A minibinder against Secundilactobacillus acetyl-CoA carboxylase

The starting design is a helical minibinder of 89 residues that lies across a set of strands in acetyl-CoA carboxylase from Secundilactobacillus, or possibly one domain of that enzyme. All structures here are computed, and every change in binding is a prediction rather than a measurement.

Target sequence: MSMMDEKNETEAEVARREAKLIYDRLVPLFDARVNRTQYWLSVTNESFEGKINFFFNSKAARQRKRSIPLHSIESSYDNLVFLELVLHELRKKTLLTIDFLGFEDKRWPSDDSHIEQKRDHLET

Starting design: GEEEELDEVVEKLFEELLELIEAYEIESYEDGMAYAKNVLSKYVENSKKARAIANAVMWYAFAVRSLGEDEEEMLERAKEAARRILRRQ

Predicted starting complex, target first:
């Protein structure tokens, strides 16, 4: 507890560092919003490889959507608890909408809510 | 034998997918995944494997283009991921 606190990181401290890294990478990607550009984040679950990928997305009028990779968490697919901590810290820093892809029917450990929201009329 | 055949499949997959990205001027993850799905269905029956390989290719292509990452290093990492994916069950 005493001096060992300086040498031991909690999962929350690691998650804050991960979220700061993601945020620091996305900030310079904002362009002046004079062109009515939409920005959002994607969090993709590549379950076969056990990777969670973060993308920064932009869409300006009459332009193609563009994605820029920000960060990859190389933890196992089963480490949704850590992902939840990273997102908790990230949401403190940004209000960007986050789209979740590749999570299928998986649920958040904290409240058992679905990670992905399904669209009733566009299923399959 | 099998490793040589695997390497050949990976090389053809990457050649085809990178040509697709360039030809259609693909700049977004969603568009890239949608277009890659059709190409990958010719080589990979498991849809989860196909999606994982497509993701590795998209990560490589966009990281090099957008972040100035080292092209040779990123390509090697992406191909190694594809080999790993294809080896598994």
């Amino acid at each position: 507890m005493s001096m060992m606190d300086e040498k031991n990181e909690t999962e929350a401290e690691v998650a804050r560092r991960e979220a700061k890294l993601i945020y620091d990478r996305l900030v310079p990607l904002f362009d002046a919003r004079v062109n009515r550009t939409q920005y959002w984040l994607s969090v993709t679950n590549e379950s076969f490889e056990g990777k969670i990928n973060f993308f920064f997305n932009s869409k300006a009028a009459r332009q193609r959507k563009r994605s820029i990779p920000l960060h990859s968490i190389e933890s196992s697919y089963d480490n949704l608890v850590f992902l939840e901590l990273v997102l908790h810290e990230l949401r403190k820093k940004t209000l960007l909408t986050i789209d979740f892809l590749g999570f299928e029917d998986k649920r958040w450990p904290s409240d058992d809510s679905h990670i992905e929201q399904k669209r009733d009329h566009l299923e399959t | 034998g099998e490793e040589e055949e695997l390497d050949e499949v990976v090389e053809k997959l990457f050649e085809e997918l990178l040509e697709l990205i360039e030809a259609y001027e693909i700049e977004s993850y969603e568009d890239g995944m949608a277009y890659a799905k059709n190409v990958l269905s010719k080589y990979v029956e498991n849809s989860k494997k196909a999606r994982a390989i497509a993701n590795a290719v998209m990560w490589y292509a966009f990281a090099v283009r957008s972040l100035g990452e080292d092209e040779e290093e990123m390509l090697e990492r992406a191909k190694e991921a594809a080999r790993r994916i294809l080896r598994r069950q």

The binder's third helix lays Trp59 and Phe62 on the strands, around target Pro69. The loop leading into its second helix runs beside target Lys65, Arg66 and Ser67, while binder Ala52, Ile85 and Arg88 gather around target Phe48. Each candidate makes swaps in the binder and is compared with the working design, the best so far.

Glu25Trp + Ala63Ile is expected to hurt badly. Binder Glu25, in the loop, only grazes target Arg64, and Ala63, in the third helix, only grazes target Pro69. With both enlarged, no reliable pose emerges, so neither swap can be singled out.

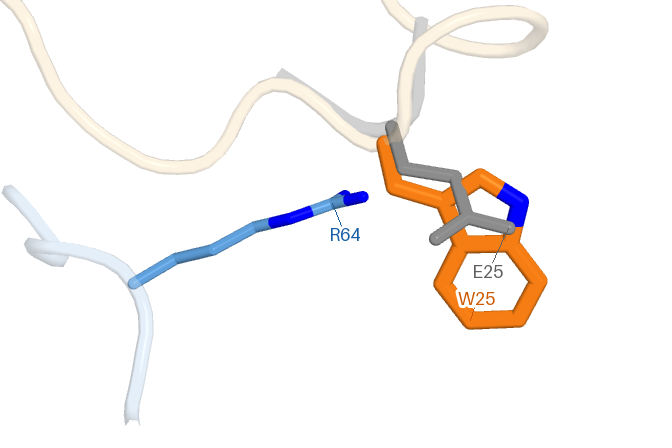
Glu25Trp near target Arg64, with the old side chain in gray, the new one in orange and target residues in blue. In every panel, a dashed line is a polar contact in that particular model; the discussion ignores those that don't recur across predictions.

Ser28Thr is also expected to do serious harm. The loop serine rests against target Lys65 and Arg66, and with threonine the binder cannot be placed with confidence. This position may have little room for anything larger than serine.

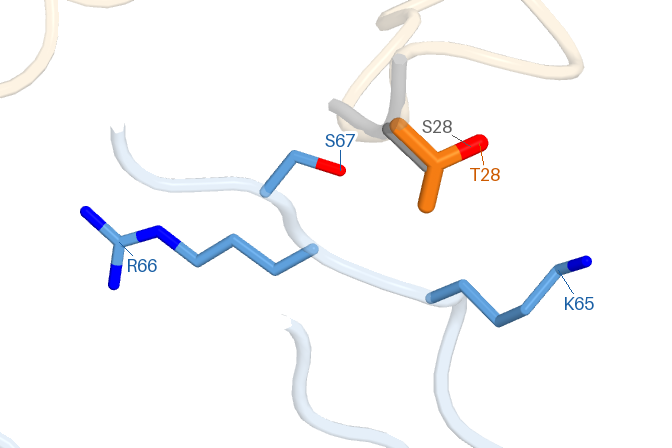
Ser28Thr, overlaid on the earlier pose, with target Lys65, Arg66 and Ser67.

Glu27Gln + Ser28Asn should hurt a great deal. Binder Glu27 lies against target Arg66 and makes a backbone hydrogen bond with Ser67, whereas glutamine loses that bond and hardly reaches Arg66. Asn28 keeps target Arg66 but lets go of Lys65. The loop appears to loosen, though either swap could be responsible.

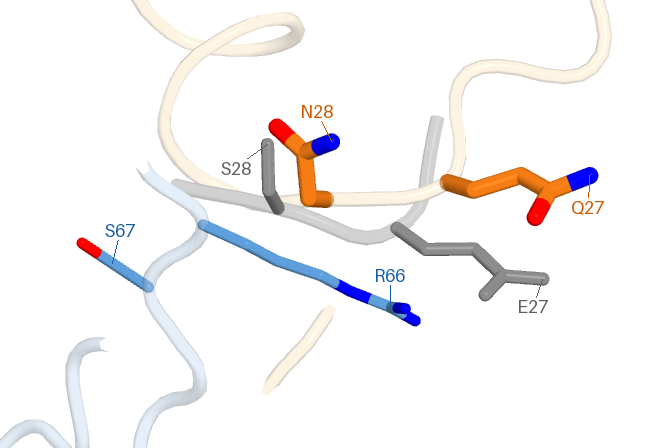
Ser28Asn and Glu27Gln by target Arg66 and Ser67, with the old binder overlaid on the new pose.

Asn55Tyr + Arg88Phe is expected to hurt. In the third helix, position 55 gives up a hydrogen bond to target Asn53, keeping Glu46 and adding packing on Thr44. Near the binder's end, Phe88 still touches target Phe48 but lacks arginine's hydrogen bond to that residue's backbone and its salt bridge to Glu49. The aromatic rings apparently do not repay the lost polar contacts.

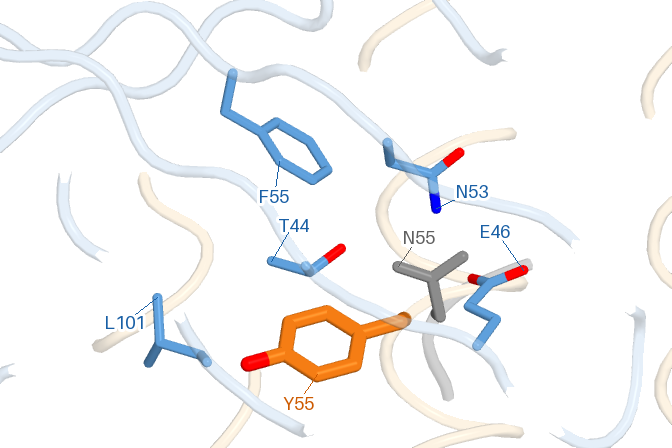
Asn55Tyr among target Thr44, Glu46, Asn53 and Phe55.

With Ser66Thr, predicted binding is about unchanged. The serine, in the third helix, hydrogen-bonds to target Arg66 and leans on Ile68, while threonine only brushes them. These contacts seem to contribute little, and the starting design stays in place.

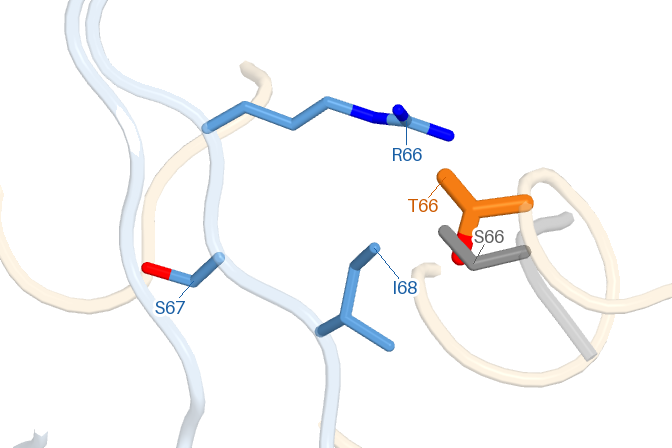
Ser66Thr beside target Arg66, Ser67 and Ile68.

Tyr24Gly + Ser66Tyr is expected to help, and it becomes the working design. Loop residue Tyr24 scarcely meets target Arg64, but glycine makes a backbone hydrogen bond to it. Tyr66 spreads its ring over target Ile68 and Pro69, a nonpolar patch that serine only partly covers. Binder Glu27 also gains a salt bridge to target Arg64, and binder Leu67 reaches target Arg25. Both swaps may contribute.

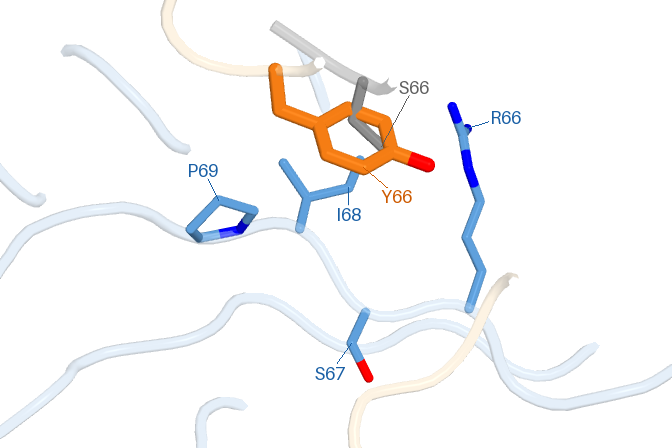
Ser66Tyr with target Arg66, Ser67, Ile68 and Pro69.

For Tyr29Val + Trp59Phe, the expectation is that binding suffers greatly. Val29, in the second helix, still touches target Phe55 but loses the backbone hydrogen bond to Ser67. Phe59 keeps tryptophan's contacts with target Asn53, Phe55, Pro69 and Ser72 but misses His71. The binder loop also loses contacts with target Arg64, Lys65 and Arg66, so shrinking these side chains together may unseat their neighbors.

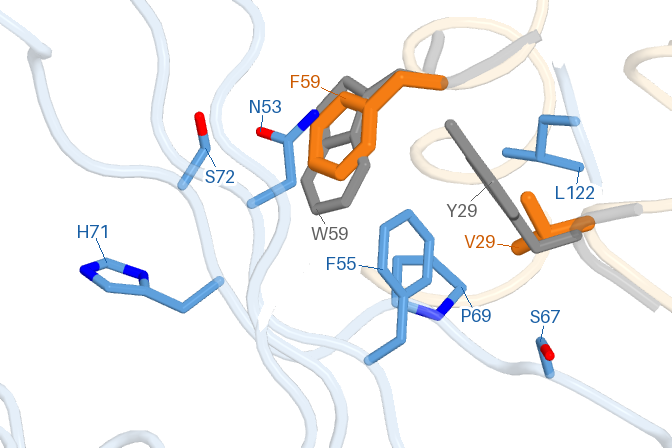
Trp59Phe and Tyr29Val with target Asn53, Phe55, Ser67, Pro69, His71 and Ser72.

Glu25Lys + Phe62Arg is expected to hurt severely. Lys25 loses the backbone hydrogen bond that Glu25 now makes to target Arg64 and finds no stable partner. Position 62 leaves target Pro69 for a salt bridge with Glu11, and the binder adopts a different pose. Added positive charge plausibly suits neither a basic loop nor a nonpolar patch.

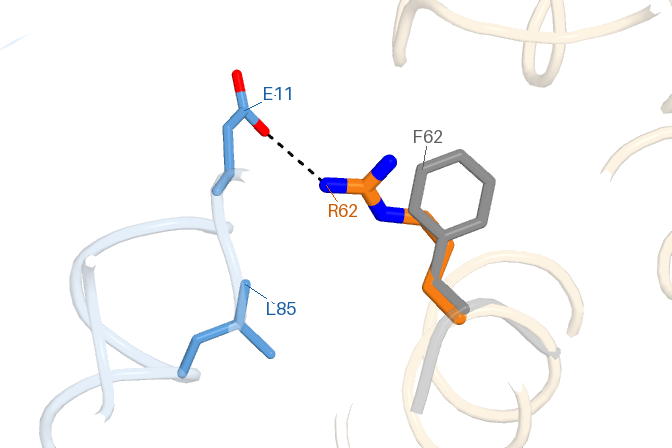
Phe62Arg with target Glu11 and Leu85, with the old binder overlaid on the new pose.

Trp59Asp is expected to do heavy damage by itself. Tryptophan spans the target's strands from Asn53 and Phe55 to Pro69, His71 and Ser72, and aspartate yields no trustworthy pose. A small charged group probably cannot replace that broad cover.

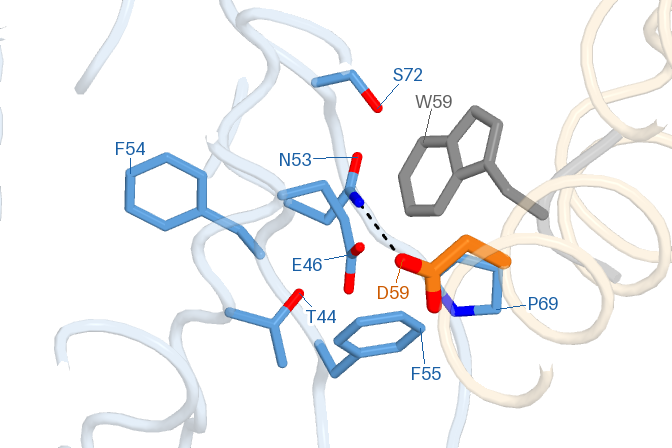
Trp59Asp with target Asn53, Phe55, Pro69 and Ser72.

Glu30Asp + Lys48Arg keeps both charges, yet is expected to hurt sharply. In the second helix, Glu30 forms a salt bridge with target Lys65 and touches Leu122, and the shorter aspartate hardly reaches either. Position 48, in the third helix, rests on target Phe48 with either side chain. Lost reach at position 30 is the likelier cause, though it is not tested alone.

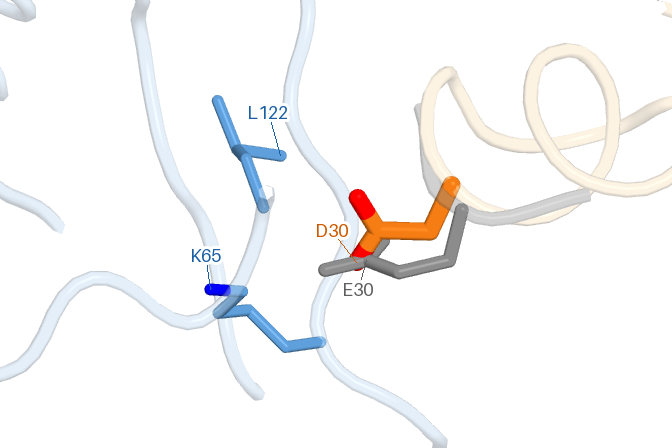
Glu30Asp near target Lys65 and Leu122, with the old binder overlaid on the new pose.

Glu27Leu is expected to help and is carried forward. The salt bridge to target Arg64 disappears, but leucine lies against both Arg64 and Arg66 and preserves the backbone hydrogen bond with Ser67. Arginine has a long nonpolar stem, and packing against it seems more useful here than pairing with its charge.

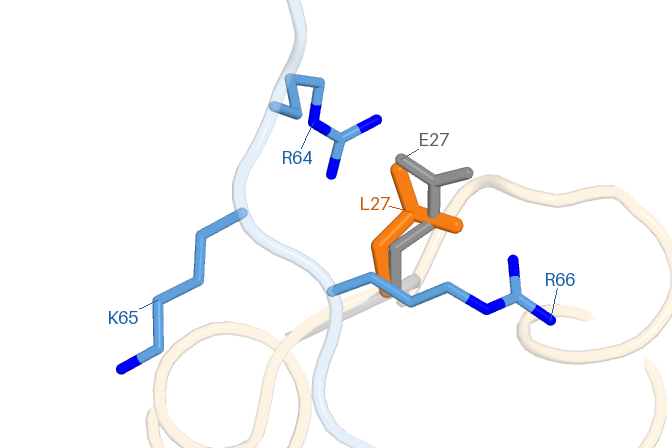
Glu27Leu beside target Arg64, Lys65 and Arg66.

Phe62Met makes no real difference to predicted binding and is not kept. Both side chains sit on target Phe55 and Pro69, which suggests that nonpolar bulk matters more here than a ring.

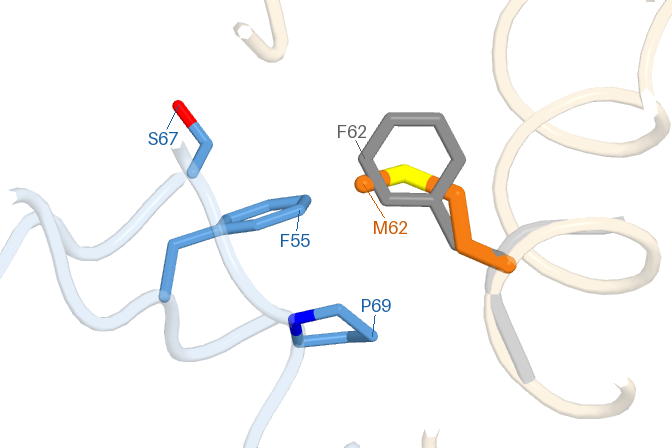
Phe62Met with target Phe55, Ser67 and Pro69.

Tyr66Phe is likewise expected to be neutral, and tyrosine stays. The ring still covers target Ile68 and Pro69. The hydrogen bond that Tyr66 makes to target Arg66 in the working design is lost, along with some outlying contacts to target Asp120 and Leu122, so the hydroxyl looks dispensable.

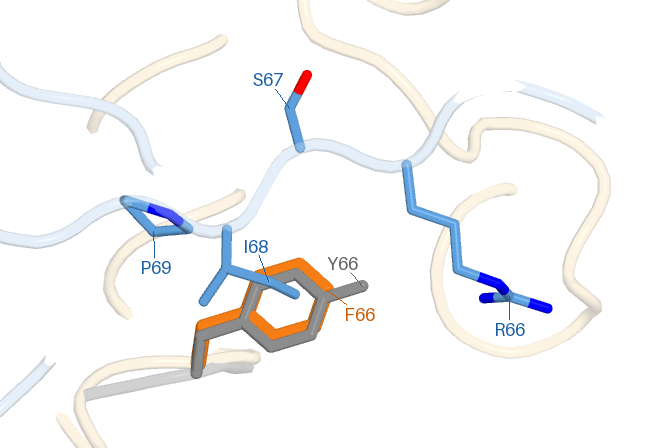
Tyr66Phe with target Arg66, Ser67, Ile68 and Pro69.

Tyr66Leu is expected to hurt. Leucine keeps target Pro69 but loses Ile68 and the hydrogen bond to Arg66, and binder Leu67 parts from target Arg25. Since phenylalanine manages without that hydrogen bond, reduced packing is the likelier explanation.

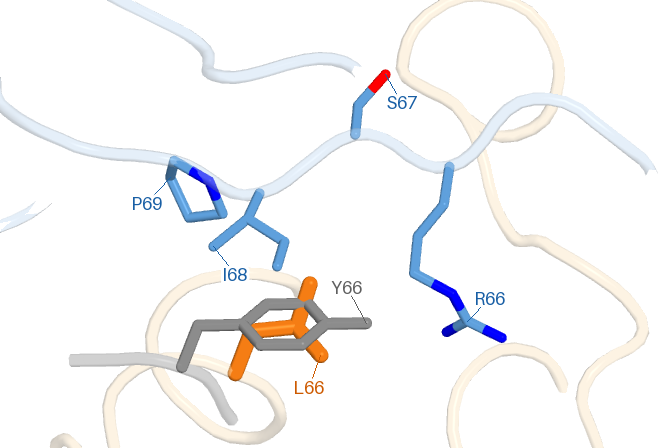
Tyr66Leu with target Arg66, Ser67, Ile68 and Pro69.

Tyr29Trp + Tyr60Arg is expected to help and becomes the working design. Trp29 drops target Thr44 but retains Phe55 and the backbone hydrogen bond to Ser67. In the third helix, position 60 exchanges a hydrogen bond to target Lys51 for a salt bridge with Glu49. Binder Phe62 gains target Ser67, while Gly24 loses its bond to target Arg64. The new charge pair may help, but its share cannot be separated from the larger ring's.

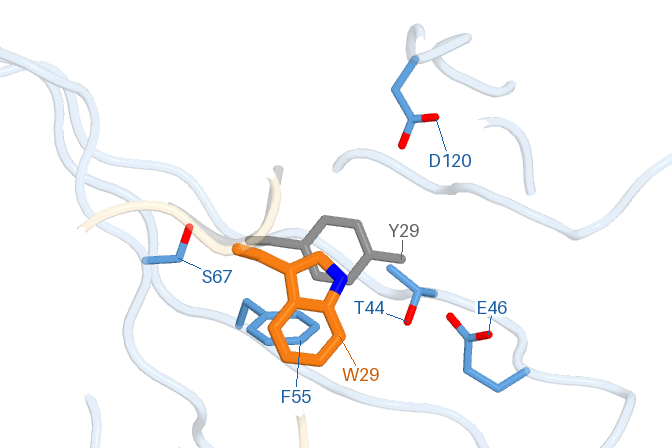
Tyr29Trp with target Thr44, Glu46, Phe55 and Ser67.

Ala63Val + Lys79Ile is expected neither to help nor to hurt, and is set aside. Valine reaches target Pro69, which alanine does not hold steadily. Position 79, in the fourth helix, has no lasting target contact either way. The extra packing brings no evident gain.

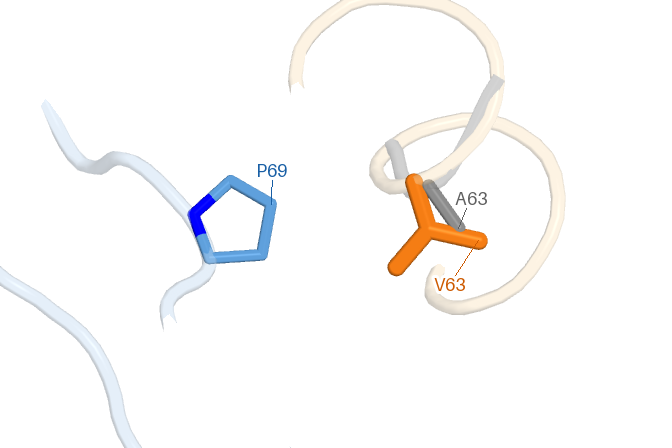
Ala63Val next to target Pro69.

The best design overall carries Tyr24Gly + Glu27Leu + Tyr29Trp + Tyr60Arg + Ser66Tyr. It is predicted to bind far better than the start, with a confidently modelled interface.

Final design: GEEEELDEVVEKLFEELLELIEAGEILSWEDGMAYAKNVLSKYVENSKKARAIANAVMWRAFAVRYLGEDEEEMLERAKEAARRILRRQ

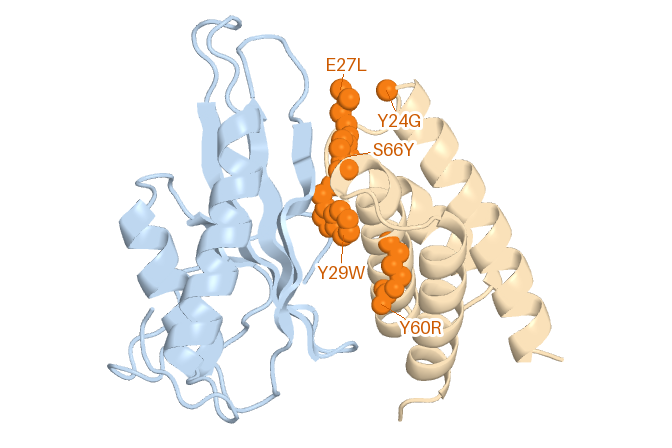
The whole final complex, with the target in pale blue, the binder in pale orange and side chains that differ from the start as orange spheres.

The predictions favor broad nonpolar cover of target Phe55, Ile68 and Pro69: tryptophan at binder position 59, a large aromatic at 29, phenylalanine or methionine at 62, and tyrosine or phenylalanine at 66. Along target Arg64 to Ser67, they favor leucine at binder position 27, serine at 28 and intact backbone hydrogen bonds. Around this core, the favored design pairs binder Glu30 with target Lys65, binder Arg60 with target Glu49, and binder Arg88 with target Phe48, although these positions are only changed in combination. The predictions argue against enlarging position 28, leucine at 66 and aspartate at 59. Less certainly, they also disfavor shortening Glu30, shrinking the rings at 29 and 59, adding positive charge at 25 and 62, and replacing the polar side chains at 55 and 88 with aromatics.